A phenylalanine near the start of a helix, with isoleucines following it along the same face, is the most distinctive residue of this site on GrpE, the bacterial nucleotide exchange factor for DnaK. The binder is a 63-residue miniprotein with two helices. All structures and outcomes described here are computed predictions, not measurements.

Target sequence: MDDDEKNKDYEEAEMSQEECVKCAEYKDGWKRALADYQNLQKDLARERINMRASAHEEIVSKLITAIDHFEQALSHILEENAFTKGIRLIKQEIESVLASVGAVQYGEVGESYDPHLHESVEERSDQEKKDNEILEVKRSGWKLNGKVLRPAQVVVKSDV

Starting binder: DEDDDWFEEIIEFAEYALEFLEKSSNEDTDEEFKEFIEKLKKDLKEILEELSEYIEEEDRDER

Each trial makes replacements in the reference, the best binder so far, and is judged against it. The first reference is the starting design, which has no reliable placement on GrpE and so no contacts to assign.

Trial 1, Ile10Ala + Leu21Asn, shortens one hydrophobic side chain in the binder's first helix and makes another polar. Predicted binding is weaker, and the placement stays uncertain. The loss of nonpolar surface may be responsible.

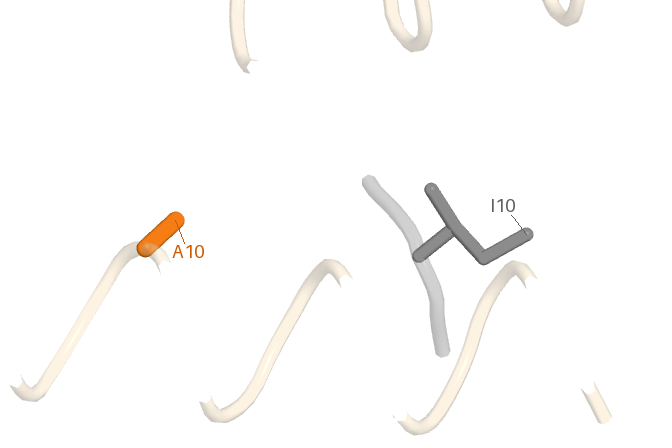
Ile10Ala, with the old side chain gray and the new one orange; target residues, blue in close-ups, are too distant to appear here. Only one of the repeated predictions is pictured each time, with dashes for its possible hydrogen bonds; the text follows the consensus of the predictions, so the two can differ.

Trial 2, Glu62Asp, shortens an acidic side chain at the end of the second helix. Predicted binding is essentially unchanged, as seems reasonable for a conservative replacement near the terminus. The binder remains unplaced, and the reference stands.

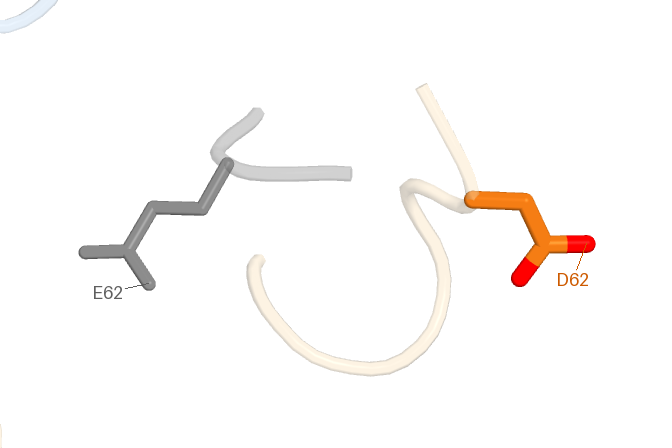
Glu62Asp, with no target residue near enough to draw.

Trial 3, Phe20Leu + Leu51Trp, removes an aromatic side chain from the first helix and adds one to the second. The pair weakens predicted binding. Neither design has dependable contacts to explain why.

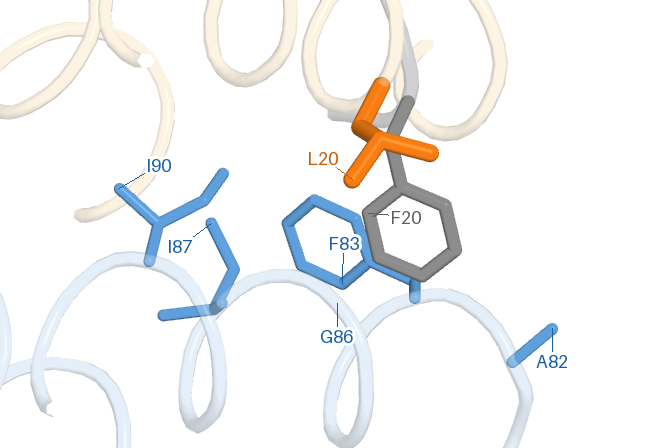
Phe20Leu beside target Phe83, Gly86, Ile87 and Ile90.

In trial 4, Asp43Gly removes a side chain from the middle of the second helix. Predicted binding is weaker, with the position on GrpE still unresolved. Glycine's flexibility may destabilize the helix.

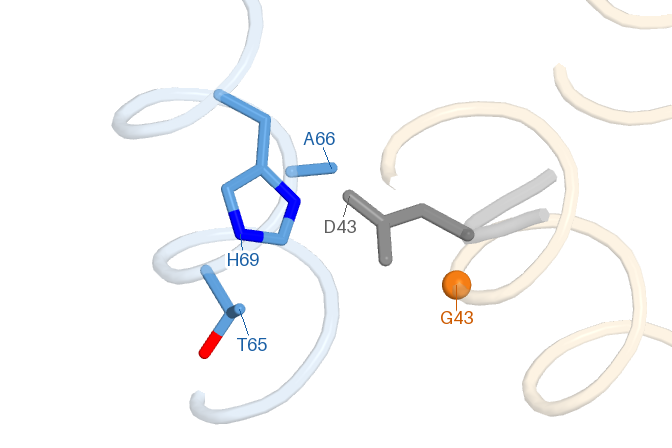
Asp43Gly beside target Thr65, Ala66 and His69.

Trial 5, Ile10Ser + Leu51Asn, turns a hydrophobic residue polar in each helix. The result is weaker predicted binding and no settled placement. As in trial 1, lost hydrophobic surface is a plausible cause, though neither trial isolates position 10.

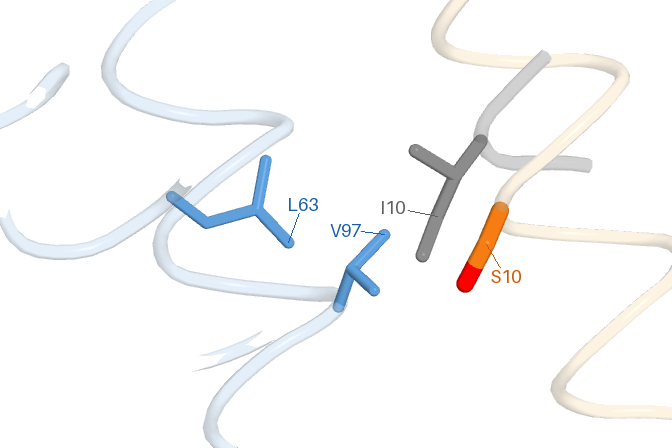
Ile10Ser beside target Leu63 and Val97.

Trial 6, Phe7Tyr + Ile37Asp, adds a hydroxyl to the first helix and a charge to the second. Predicted binding weakens, and no trustworthy contacts emerge. Aspartate, a poor helix former, might disturb the binder's fold.

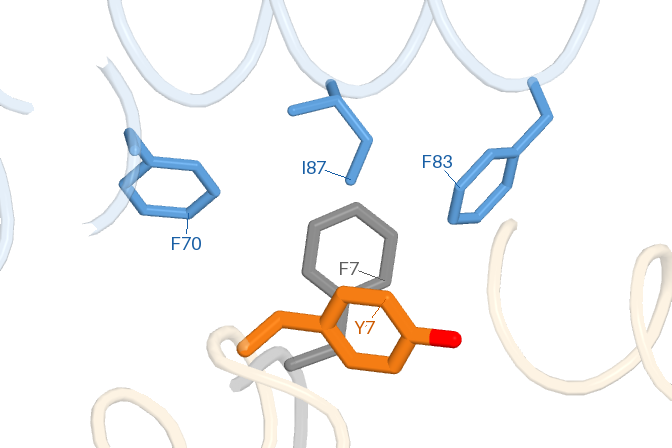
Phe7Tyr, with the old binder overlaid on the new pose, near target Phe70, Phe83 and Ile87.

Trial 7, Phe7Leu + Glu58Met, trades a ring for a branched chain in the first helix and removes a charge from the second. Predicted binding is stronger, and this design becomes the reference. The binder now has a defined position, with Leu7 against GrpE's Ile59 and Met58 grazing its Arg52. Leucine may fit the aliphatic surface better than phenylalanine does, but the two replacements cannot be credited separately.

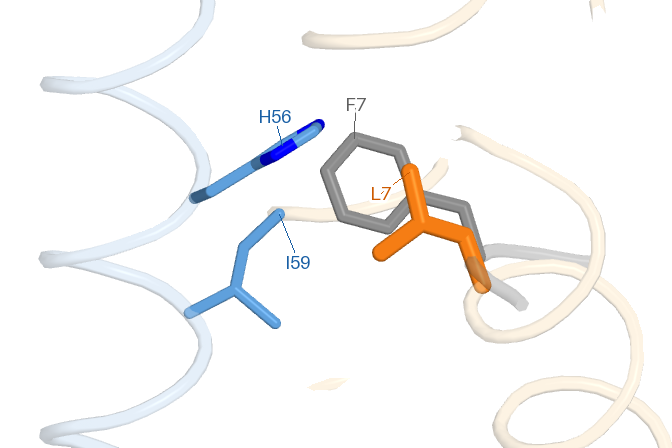
Phe7Leu beside target His56 and Ile59.

Trial 8, Leu21Gly, removes a first-helix side chain that rests on target Phe83 and Ile87. Predicted binding is much weaker, and the binder loses its defined position. Glycine probably both uncovers this hydrophobic patch and loosens the helix.

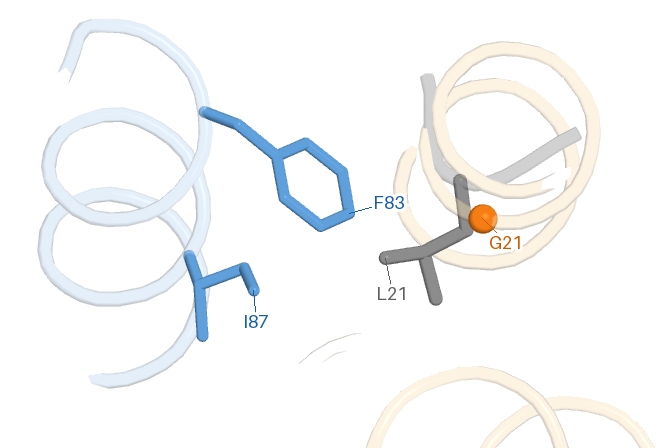
Leu21Gly, overlaid on the earlier pose, beside target Phe83 and Ile87.

Trial 9, Ser24Gly, removes a side chain in the binder's loop that lies against target Phe83. Predicted binding is much stronger, and the replacement is carried forward. Gly24 only brushes that ring, so added contact does not explain the gain. Glycine allows backbone angles that other residues disfavor, and in a loop this freedom may help the helices settle onto GrpE.

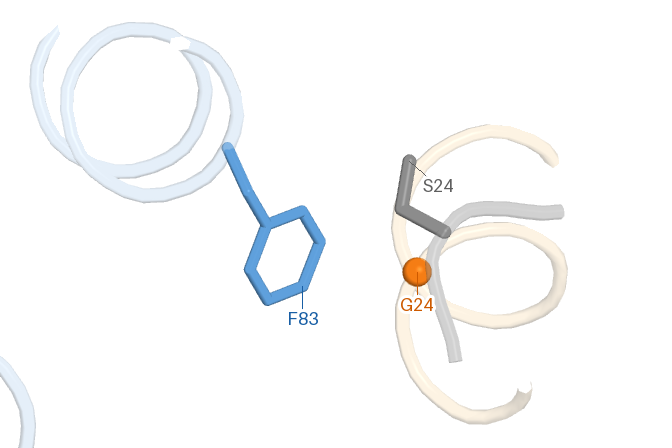
Ser24Gly beside target Phe83.

Trial 10 is Phe20Glu + Glu32Lys. The binder's Phe20 covers target Phe83, Gly86 and Ile90, while its Glu32, in the second helix, just reaches target His76. Predicted binding becomes far weaker, and the placement is no longer reliable. A carboxylate is probably costly to bury on the nonpolar patch, although the charge reversal at position 32 may contribute.

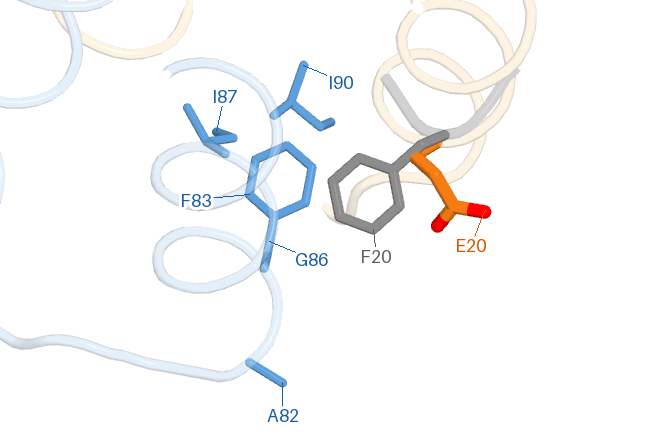
Phe20Glu beside target Phe83, Gly86, Ile87 and Ile90.

Trial 11, Leu40Gln, changes a second-helix residue nestled against GrpE's His69 and Phe70. This alone makes predicted binding much weaker and leaves the binder without a clear position. Glutamine is similar to leucine in size, so the likely problem is its amide, which needs hydrogen-bond partners when buried.

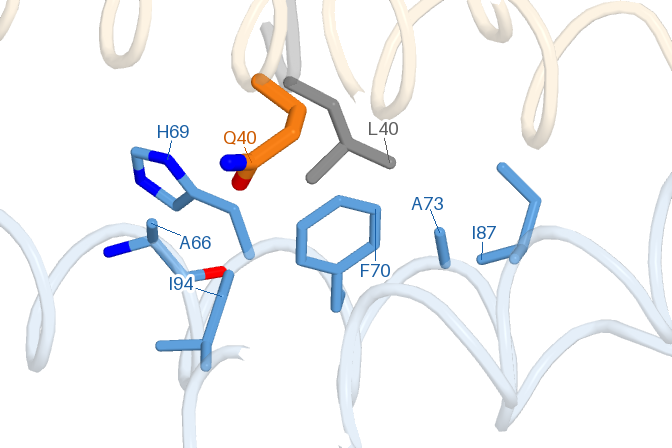
Leu40Gln among target Ala66, His69, Phe70 and Ala73.

Trial 12 is Phe33Val + Asp43Leu, both in the second helix. Phe33 contacts target Ala73, Ile77, Phe83 and Ile87; Asp43 lies against target Ala66 and His69, hydrogen-bonding to the histidine. Predicted binding is far weaker. Val33 meets only target His76 and Ile77, and Leu43 meets target Lys62, Thr65 and Ala66, without the hydrogen bond. Binder Leu40 gains contact with target Ala66, and binder Glu50 a salt bridge to target Lys62, but these do not compensate. Either the small valine or the missing hydrogen bond could account for the loss.

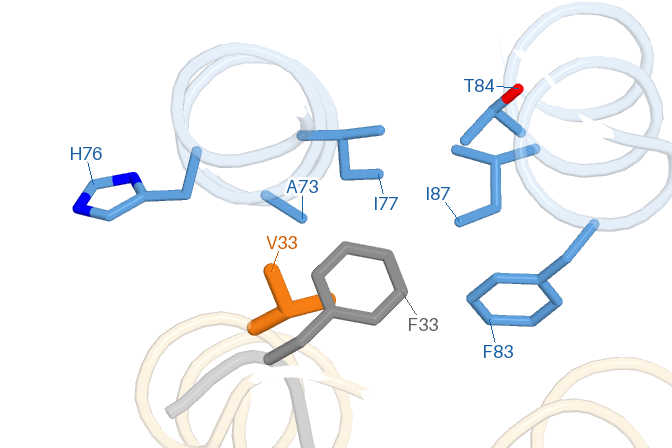
Phe33Val among target Ala73, His76, Ile77, Phe83 and Ile87.

Trial 13, Phe33Leu, replaces only the ring that sits among target Ala73, Ile77, Phe83 and Ile87. Predicted binding is about the same, and the reference keeps phenylalanine. Leu33 retains just the alanine contact, so the ring's wider reach appears dispensable. The loss in trial 12 therefore more likely reflects valine's short, β-branched shape, Asp43Leu, or both.

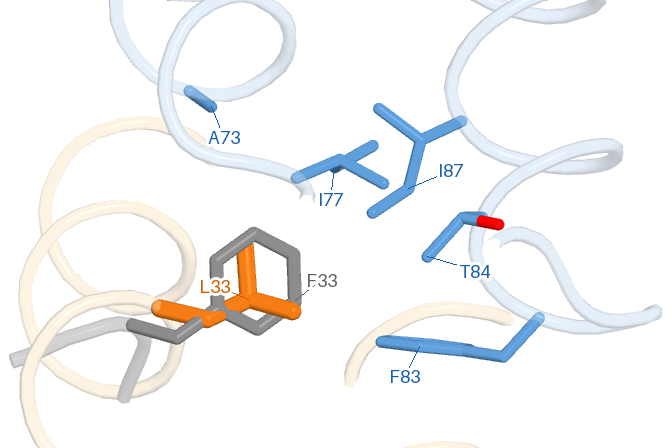
Phe33Leu among target Ala73, Ile77, Phe83 and Ile87.

Trial 14, Glu27Pro + Phe33Leu, repeats that replacement and also changes a loop residue that lightly touches target Phe83. The combination gives weaker predicted binding. Pro27 makes no lasting contact with GrpE, Leu33 again meets only target Ala73, and binder Asp1 gains a salt bridge to target Arg52. Since Phe33Leu alone is neutral, suspicion falls on proline, which may restrict the loop.

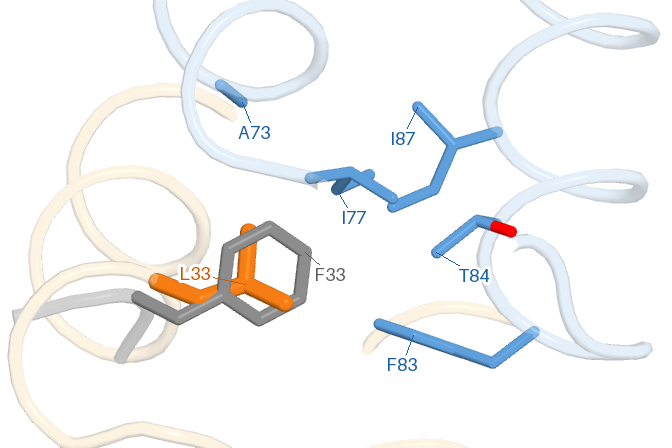
Phe33Leu beside target Ala73, Ile77, Phe83, Thr84 and Ile87.

Trial 15 is Phe13Leu + Leu40Ile. In the first helix Phe13 leans on target Glu93 and Ile94, and in the second Leu40 meets target His69 and Phe70. Predicted binding is stronger, and both replacements enter the reference. Each new residue keeps its predecessor's partners, but contacts shift elsewhere. Binder Asp3 gains a salt bridge to target Arg52, and binder Tyr16 and Phe33 reach target Ile90 and Thr84, respectively. Binder Ile37, Asp43 and Tyr54 lose their respective packing against target Phe83, His69 and His56, though Asp43 keeps its hydrogen bond. Reshaping these side chains while keeping them hydrophobic may seat the whole binder better; the share of each is unknown.

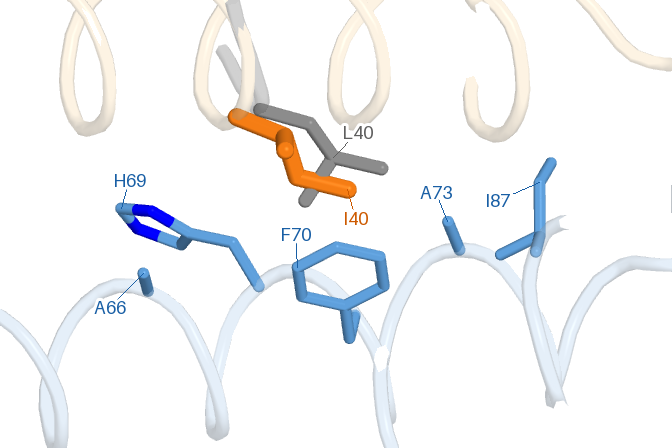
Leu40Ile among target Ala66, His69, Phe70 and Ala73.

Trial 16 is Asp3Met + Glu50Asp. Asp3, early in the first helix, pairs with target Arg52; Glu50, in the second, lies against target Lys62 and the like-charged Glu58. Predicted binding hardly changes, so the reference stands. Met3 has no persistent partner, while Asp50 leaves the target glutamate and forms a salt bridge with the lysine. Better electrostatics at one position may offset the bridge lost at the other.

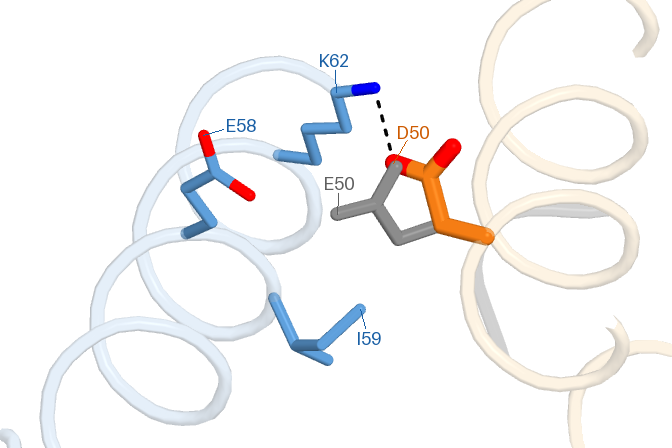
Glu50Asp beside target Glu58, Ile59 and Lys62.

The best design is that of trial 15, carrying Phe7Leu + Phe13Leu + Ser24Gly + Leu40Ile + Glu58Met. Its predicted binding is much stronger than that of the starting design, and its interface is modelled with confidence.

Final binder: DEDDDWLEEIIELAEYALEFLEKGSNEDTDEEFKEFIEKIKKDLKEILEELSEYIEEMDRDER

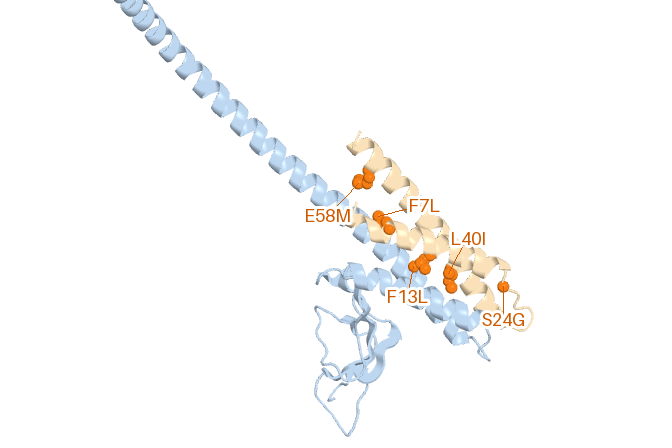
The final complex, with GrpE pale blue, the binder pale orange and side chains that differ from the start as orange spheres.

The predictions favor a binder that lays two hydrophobic helical faces along GrpE. Binder Phe20, Leu21 and Phe33 gather around target Phe83 and its nearby isoleucines, with leucine also tolerated at position 33. Position 40 needs a nonpolar side chain, leucine or isoleucine, against target His69 and Phe70. Binder Trp6, Leu7, Ile10, Leu13 and Leu51 extend the interface over target Ile59, Leu63, Ile94 and Val97, though none is tested alone. Acidic residues supply polar links, from binder Asp3 and Asp4 to target Arg52, and from binder Glu32 and Asp43 to target His76 and His69, respectively.

Location matters as much as residue type: the predictions strongly favor glycine at loop position 24 but disfavor it at helical positions 21 and 43. They also argue against glutamine at 40 and, less directly, through paired replacements, against proline at 27, a charge at 20, small side chains at 10, and valine at 33 together with leucine at 43.